# Fitting a minibinder to the Rut operon repressor

The surface covered on this target, the Rut operon repressor from Actinomycetes, is made of helices and their connecting loops, with hydrophobic side chains alongside polar and charged ones. The binder is a 64-residue, three-helix minibinder. All structures and binding outcomes here are computed predictions, not laboratory measurements.

Target sequence: MSSDRRTRKKLATRKKIRHAALDLFTANGFDNVTVEQIADAADVSPMTFYRHFGTKEAVIVDVILTGSIGQAIHREATSVPVAGTPEEVVGMVDSILDDSADWIDDFARRMKLVHDNPRLQDLLWQQTTVWTAALETLLAGDGLGARARARAIVGVGVEACLAWPDREGFPSASALRQCLREAAEVLG

Starting binder: MSRYDRRQKEPFKYYLKQGPRRGKLFLFFFSILIGMSDYDEDLEEFYKEAEELLEEAIEEEEEQ

Modelled complex:
Amino acid sequence: MSSDRRTRKKLATRKKIRHAALDLFTANGFDNVTVEQIADAADVSPMTFYRHFGTKEAVIVDVILTGSIGQAIHREATSVPVAGTPEEVVGMVDSILDDSADWIDDFARRMKLVHDNPRLQDLLWQQTTVWTAALETLLAGDGLGARARARAIVGVGVEACLAWPDREGFPSASALRQCLREAAEVLG
Amino acid sequence: MSRYDRRQKEPFKYYLKQGPRRGKLFLFFFSILIGMSDYDEDLEEFYKEAEELLEEAIEEEEEQ
Repeated sequence: MSSDRRTRKKLATRKKIRHAALDLFTANGFDNVTVEQIADAADVSPMTFYRHFGTKEAVIVDVILTGSIGQAIHREATSVPVAGTPEEVVGMVDSILDDSADWIDDFARRMKLVHDNPRLQDLLWQQTTVWTAALETLLAGDGLGARARARAIVGVGVEACLAWPDREGFPSASALRQCLREAAEVLG
Repeated sequence: MSRYDRRQKEPFKYYLKQGPRRGKLFLFFFSILIGMSDYDEDLEEFYKEAEELLEEAIEEEEEQ
């Protein structure tokens, strides 16, 4: 019984639950869907749901910074820290968006749900603490300066994503790029 | 018409060539955007490969 087989089964079950939840949230509204309804639609028990997500909200705002990528990001590095200039950050995000056809619609569905629910917005902002800490370890500088820059970069990104559902052209990657460029002006 | 298929070129490798920390920065933004999408076996396989490439890049820097 390899850990790889157990991991693959865990990921498949998690995916099944997430898809069922997103479909139900989109059709009925986030607040009108219960865990029992999600579990039934996913053909799992409510206990299985709680094992994978903990809460209904985590389905929407949970970000995968664990497993292989979590280890890779947090591993001690000997190279020179990066500057994290607006030009560098925008360029990296643009390259990710260039190959976004397979995932952009799912991301847009989640961001629309967050946009429409103030409590989900609060939870998303709480999650940024983890993102900011990770980003700080990669940036040049130390202390207050590095922490402030990391927070500013993450904050700009989140504000752009929250503006995106109101933007003409939503849910296109082009509309998201526009939001990111507008929000990033404060960094430069 | 370009002979180049954009899907065959990996932006991660482009940034990784500039150094391991730039590769990590790419993966950070990639994980925020993609991690709020549908995580599955294909994405897990990508991350395992990315970790291997990062290790190789770090080792290459130490050998110089």

Each design makes substitutions in the incumbent, the best binder so far, and is compared with it.

## Design 1

Is Y15I/L25D/M36I/E62V predicted to raise, lower or preserve binding?

Result: Lower it sharply, so the starting binder stays. The variant cannot be placed reliably, leaving its contacts unknown. Originally, binder Tyr15 and Leu25 lie against target Met92, and binder Met36 against target Val63 and Phe107. A charge in Leu25's hydrophobic site is a plausible cause, though not an isolated one.

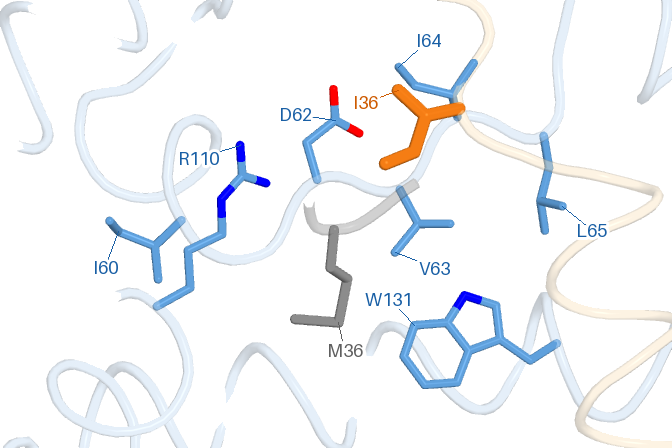
M36I overlaid on the earlier pose near target Val63, Arg110 and Trp131, with the old side chain gray, the new one orange and target residues blue. Each close-up shows one of several predicted models, with close polar atoms joined by dashes; the text follows the consensus of the predictions, so the two can differ.

## Design 2

Is P11N/I34S/M36F/K48E modelled as affinity-enhancing, affinity-reducing or neutral?

Result: Neutral, and it is not kept. Binder Phe36 retains methionine's hydrophobic partners, and Asn11 hydrogen-bonds to the target's Ser95 backbone. Binder Glu48 loses lysine's salt bridge to target Asp4. Binder Ser34 leaves target Trp103, but binder Ser37 now meets that ring, perhaps compensating.

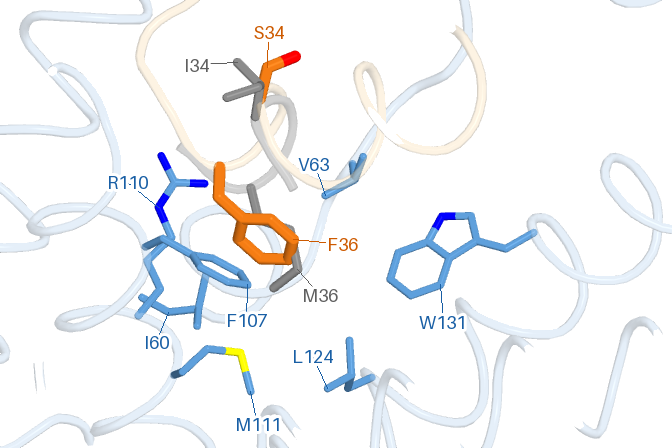
M36F and I34S, with target Val63, Phe107 and Arg110.

## Design 3

Is F28V/D38L expected to bind worse?

Result: Yes, far worse, and it is dropped. No dependable bound arrangement emerges. In the incumbent, Phe28 on helix 2 rests against target Trp131, Ala134 and Leu135, while the binder's loop residue Asp38 hydrogen-bonds to target His19. Valine is probably too short for the first role, and leucine's side chain cannot fill the second.

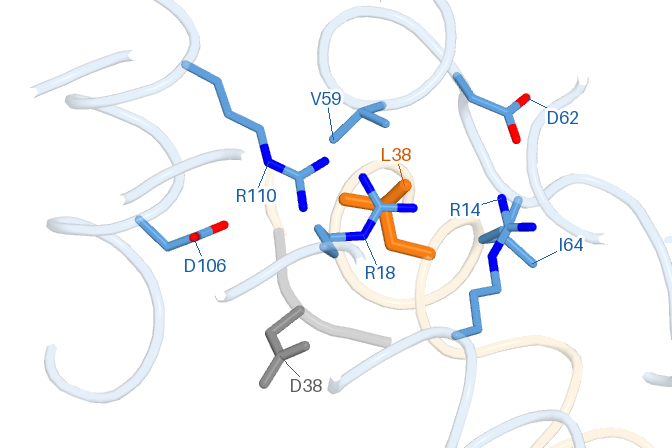
D38L overlaid on the earlier pose, with target Arg18, Asp106 and Arg110.

## Design 4

Does L33F/I34V lose predicted affinity?

Result: No, it gains, becoming the incumbent. On binder helix 2, Phe33 keeps leucine's contacts with target Ile96, Trp103 and Phe107 and adds Val93. The smaller binder Val34 still reaches target Trp103. The new ring may fill this hydrophobic patch more fully, though the two substitutions are not tested separately.

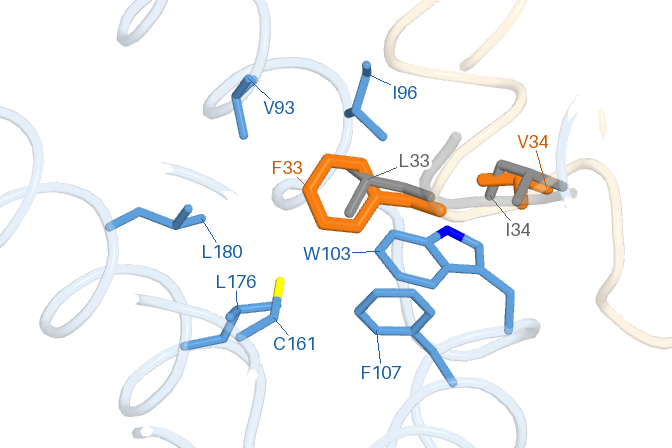
L33F and I34V, with target Val93, Ile96, Trp103 and Phe107.

## Design 5

Does D38L/Y39L raise, lower or preserve computed binding?

Result: Lowers it, and the incumbent stays. In the binder's loop, Asp38 forms a salt bridge with target Arg18 and a hydrogen bond with target His19. Leucine gives up both and meets target Asp102 and Trp103. Binder Leu39 adds packing, and the like-charge pairing with target Asp106 disappears, but apparently neither makes up for the lost bonds.

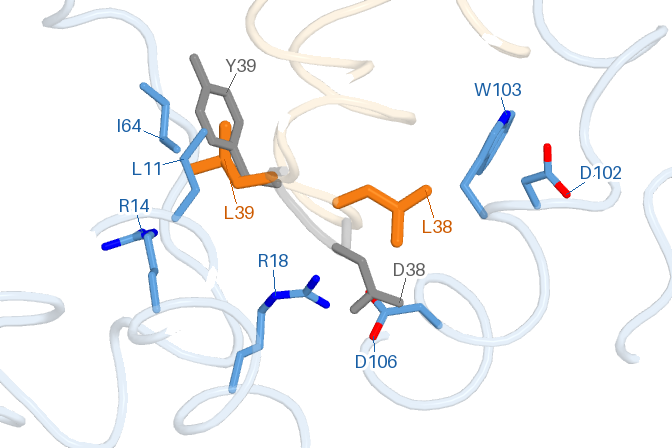
D38L and Y39L, with target Leu11, Arg18, Asp102 and Trp103.

## Design 6

Do the predictions class Y15W/K24V/F29V/E41Q as affinity-enhancing, affinity-reducing or neutral?

Result: Affinity-reducing, so it is dropped. Binder Phe29 reaches target Val89, Met92, Val93 and Ile153, whereas valine meets only Ile96. Binder Val24 also loses lysine's hydrogen bond to the target's Arg75 backbone. Shortening these helix 2 side chains probably leaves the interface underfilled.

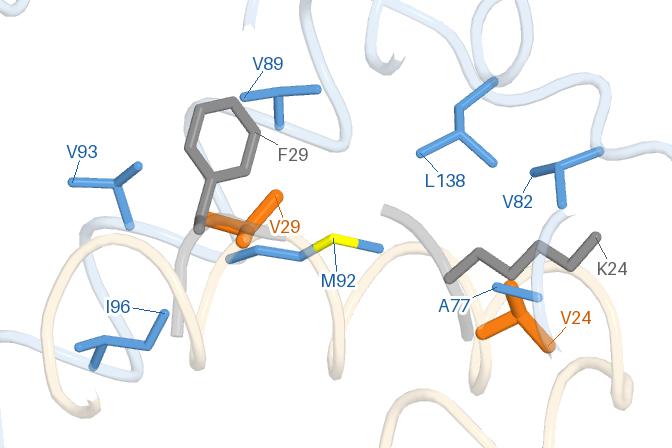
K24V and F29V, with target Val89, Met92, Val93 and Leu138.

## Design 7

Is K9L/P11K/F33L/V34N predicted to bind worse?

Result: No, about equally, and the incumbent holds. Binder Leu33 loses target Val93 and Trp103, and the polar Asn34 only grazes the target. On binder helix 1, however, Lys11 and Tyr4 gain hydrogen bonds to the target backbone at Ser95 and Ile96, respectively, which may offset the thinner packing.

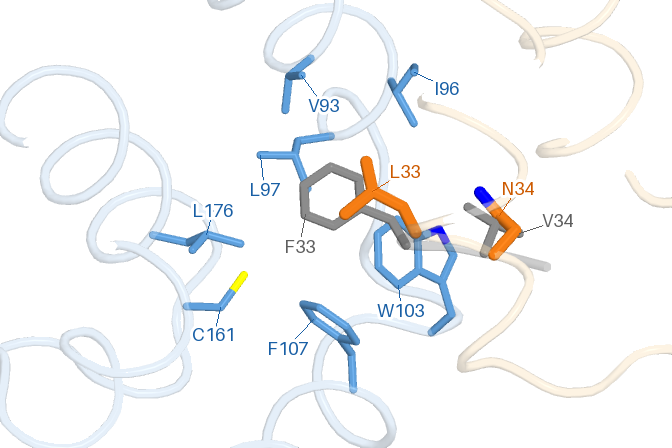
F33L and V34N, with target Val93, Ile96 and Trp103.

## Design 8

Does F30H/K48E lose modelled affinity?

Result: No, it gains, and both substitutions carry forward. Binder His30 settles against target Ile96, which phenylalanine only brushes. On helix 3, binder Glu48 replaces an unengaged lysine, forming a salt bridge with target Arg8 and touching target Ser68. The charge match plausibly helps, though K48E also appears in the neutral design 2.

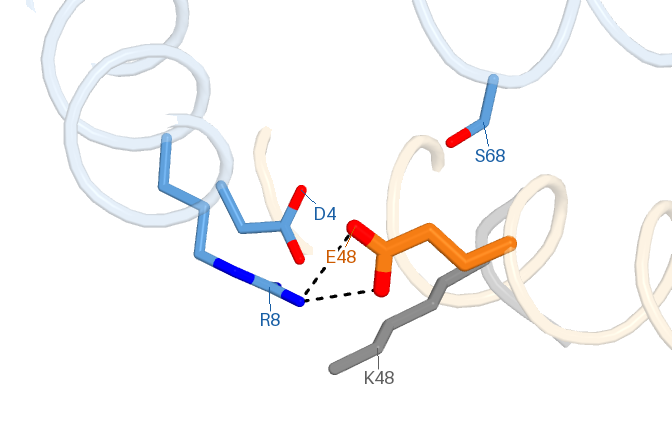
K48E, with target Asp4, Arg8 and Ser68.

## Design 9

Is K24L/M36F/Y39R/E48D expected to raise, lower or preserve binding?

Result: Lower it, so nothing is kept. Binder Arg39 pairs with target Asp102 but abandons tyrosine's hydrophobic partners, target Leu11, Ile64 and Ile69. Binder Leu24 still packs but cannot make lysine's hydrogen bonds to the target backbone. These losses seem likelier causes than binder Phe36 or Asp48, which both remain engaged.

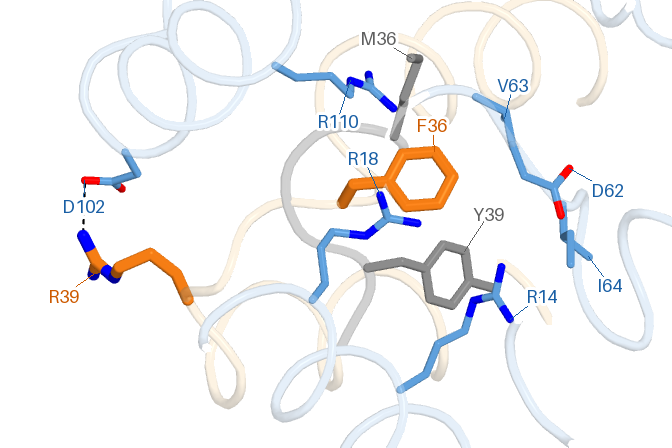
M36F and Y39R, with target Arg18, Val63, Ile64 and Asp102.

## Design 10

Is R21V/R22I computed to be affinity-enhancing, affinity-reducing or neutral?

Result: Neutral, leaving the incumbent in place. Early in binder helix 2, the departing arginines take with them a hydrogen bond to the target's Thr137 backbone and a salt bridge to its Glu88. Binder Val21 adds packing against target Val82 and Leu138, possibly an even trade.

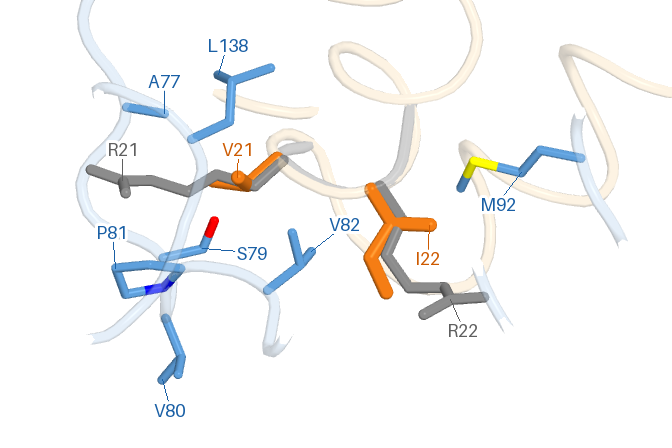
R21V and R22I, with target Pro81, Val82 and Leu138.

## Design 11

Is K24F/F28V/Y39A/E61Y expected to bind worse?

Result: Yes, far worse, and it is discarded. Binder Val28 scarcely reaches target Ala134 and loses target Ile73, Trp131 and Leu135. Binder Ala39 sheds tyrosine's packing, and Phe24 loses lysine's hydrogen bonds. Both designs carrying F28V fall steeply, suggesting that this site needs a longer side chain, although other substitutions accompany it each time.

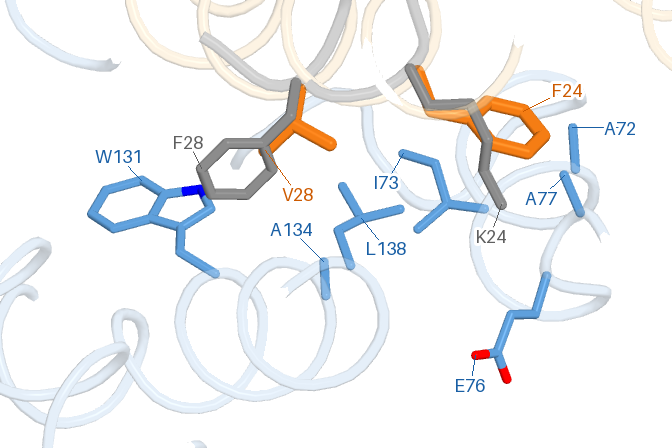
K24F and F28V, with target Ile73, Trp131 and Ala134.

## Design 12

Does P11H/R22A/F28M/S37A lose predicted affinity?

Result: No, it gains and becomes the incumbent. On helix 1, binder His11 hydrogen-bonds to target Asp98, while binder Gln8 and Tyr15 gain bonds to target Ser95. Binder Ala37 adds contact with target Trp103. Unlike valine, binder Met28 retains target Ile73 and Leu135. Together these appear to outweigh losing position 28's contact with target Trp131 and the salt bridge to target Glu88.

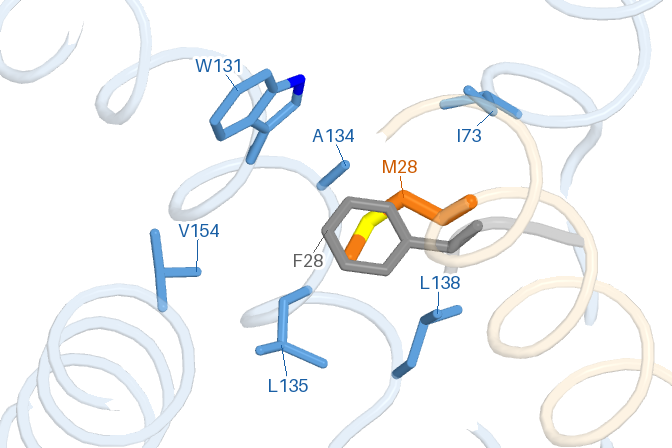
F28M, with target Ile73, Trp131, Ala134 and Leu135.

## Design 13

Does R21Y/I32W raise, lower or preserve modelled binding?

Result: Preserves it, and the incumbent remains. On helix 2, binder Tyr21 spreads onto target Val80 and Pro81, and binder Trp32 reaches target Val158 as well as Trp131. Contacts made by binder Tyr15, Pro20 and Leu25 slip, so the extra bulk may simply redistribute the fit.

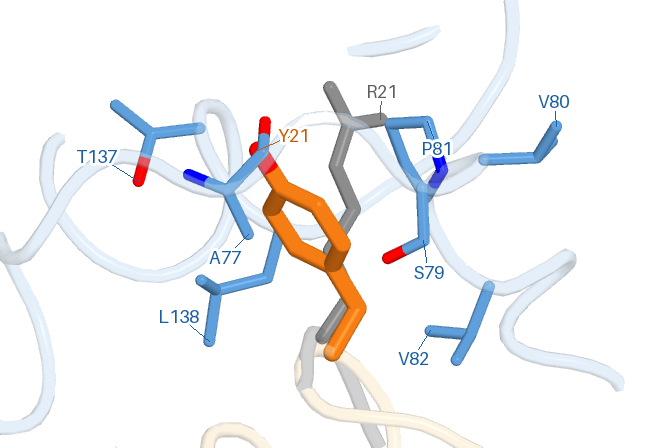
R21Y, with target Ala77, Val80, Pro81 and Leu138.

## Design 14

Is A37I/L54R predicted to be affinity-enhancing, affinity-reducing or neutral?

Result: Strongly affinity-reducing, so it is dropped. At the end of helix 2, binder Ala37 fits against target Trp103 and Phe107. Isoleucine instead meets target Asp106 and Arg110, and neighbouring binder Asp38 loses its salt bridge to target Arg18. Crowding is a reasonable inference, but binder Arg54 may contribute, trading helix 3 packing for hydrogen bonds to the target backbone.

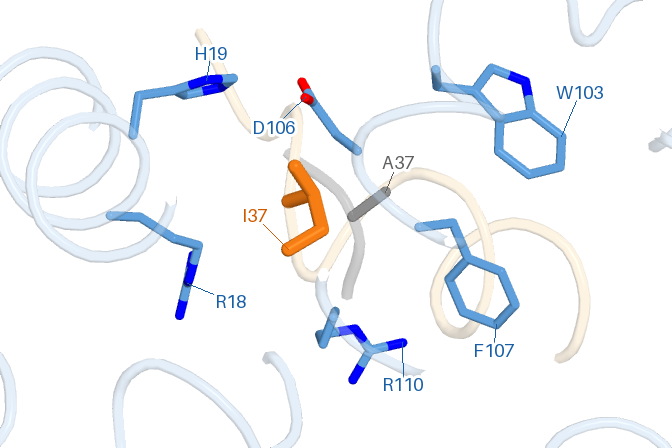
A37I, with target Trp103, Asp106, Phe107 and Arg110.

## Design 15

Is H11Q/H30V computed to bind worse?

Result: Yes, worse, so both histidines stay. Binder Gln11 still touches target Ser95 but lacks the hydrogen bond to target Asp98, and binder Gln8 and Tyr15 lose their bonds to that serine. Binder Val30 keeps contact with target Ile96, so a loosened helix 1 is the more visible explanation.

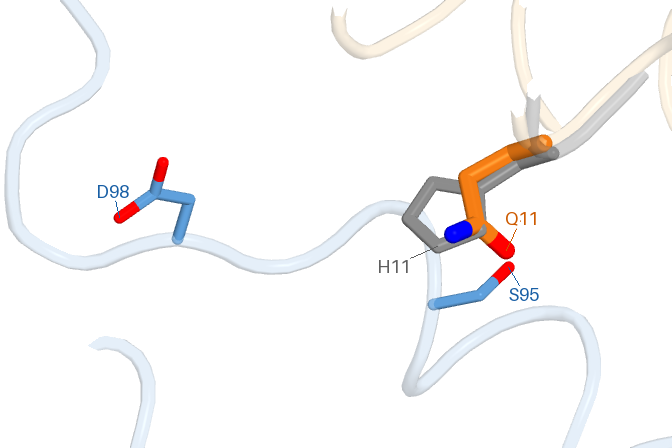
H11Q, with target Ser95 and Asp98.

## Design 16

Does D5L/R21A/G23A/M28F lose predicted affinity?

Result: No, it gains, becoming the incumbent. The restored binder Phe28 recovers target Trp131 and adds Leu138. Binder Ala21 touches only target Pro81, while binder Leu5 and Ala23 make no lasting contact, leaving their roles unexplained. Binder Tyr4 also engages target Ile96, Asp99 and Ser100, so the gain may have several sources.

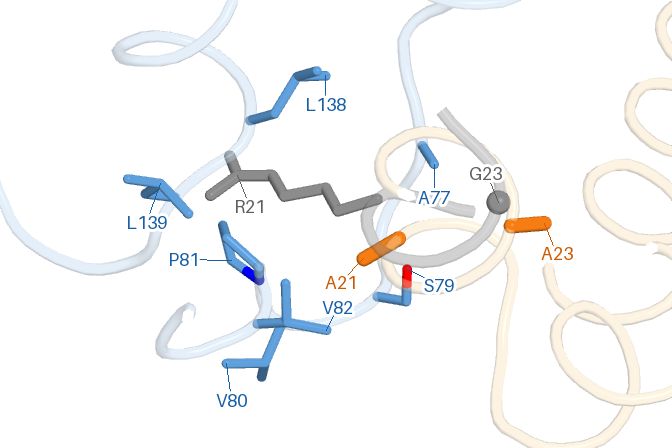
R21A and G23A, with target Ser79, Pro81 and Leu138.

## Design 17

Is Y4H/D40S expected to raise, lower or preserve binding?

Result: Lower it, and the incumbent stays. Binder His4 engages target Asp102 and Trp103 but loses tyrosine's contacts with target Ile96, Asp99 and Ser100. In the binder's loop, Ser40 gives up aspartate's salt bridge to target Lys15. Either loss could explain the decline.

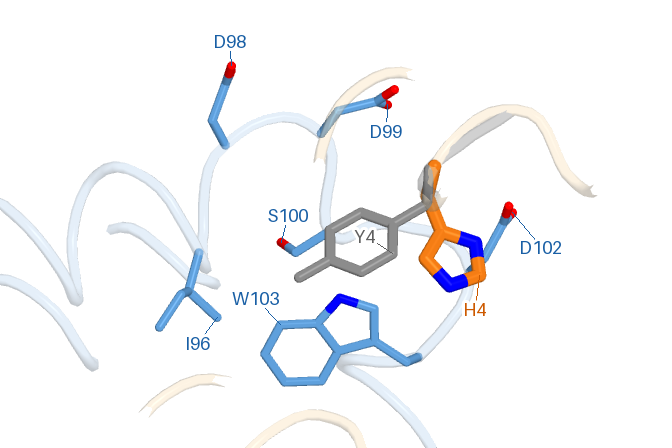
Y4H, with target Ile96, Asp99, Asp102 and Trp103.

## Which design is best overall?

Design 16 is predicted to bind far better than the starting binder, with a confidently modelled interface. It carries D5L/P11H/R21A/R22A/G23A/F30H/L33F/I34V/S37A/K48E.

Final binder: MSRYLRRQKEHFKYYLKQGPAAAKLFLFFHSIFVGMADYDEDLEEFYEEAEELLEEAIEEEEEQ

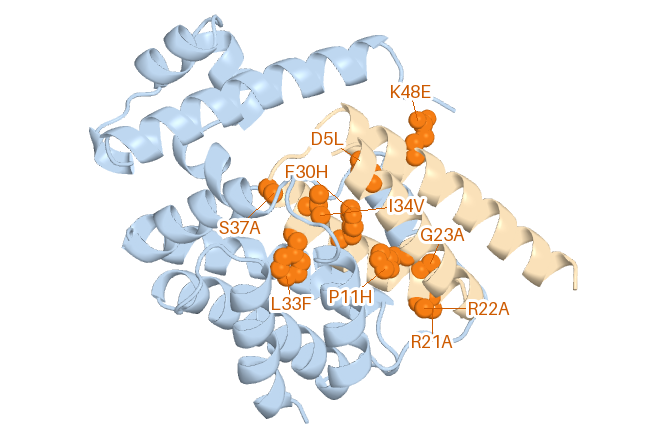
The final complex, with the target pale blue, the binder pale orange and side chains that differ from the start as orange spheres.

## What does this target want from a binder?

The predictions favor a hydrophobic face on binder helix 2. Leu25, Phe28, Phe29 and Phe33 together cover target Met92, Val93, Trp103, Phe107, Trp131 and Leu138. Methionine at 28 and leucine at 33 are tolerated alongside other changes. On the same helix, the preferred designs have lysine at 24, which both packs and hydrogen-bonds, and a small residue at 37. Positions 21 and 22 are permissive.

Around this core, they favor matched polar groups. Binder Tyr4 and His11 hydrogen-bond along the target's Ile96 to Trp103 stretch. The binder's loop offers Asp38 and Asp40 to target Arg18 and Lys15, with its Tyr39 covering target Leu11, Ile64 and Ile69.

The predictions disfavor designs with aspartate at binder position 25, valine at 28 or 29, isoleucine at 37, or a loop stripped of an aspartate or its tyrosine. Because the substitutions all come in groups, each single-position preference remains an inference.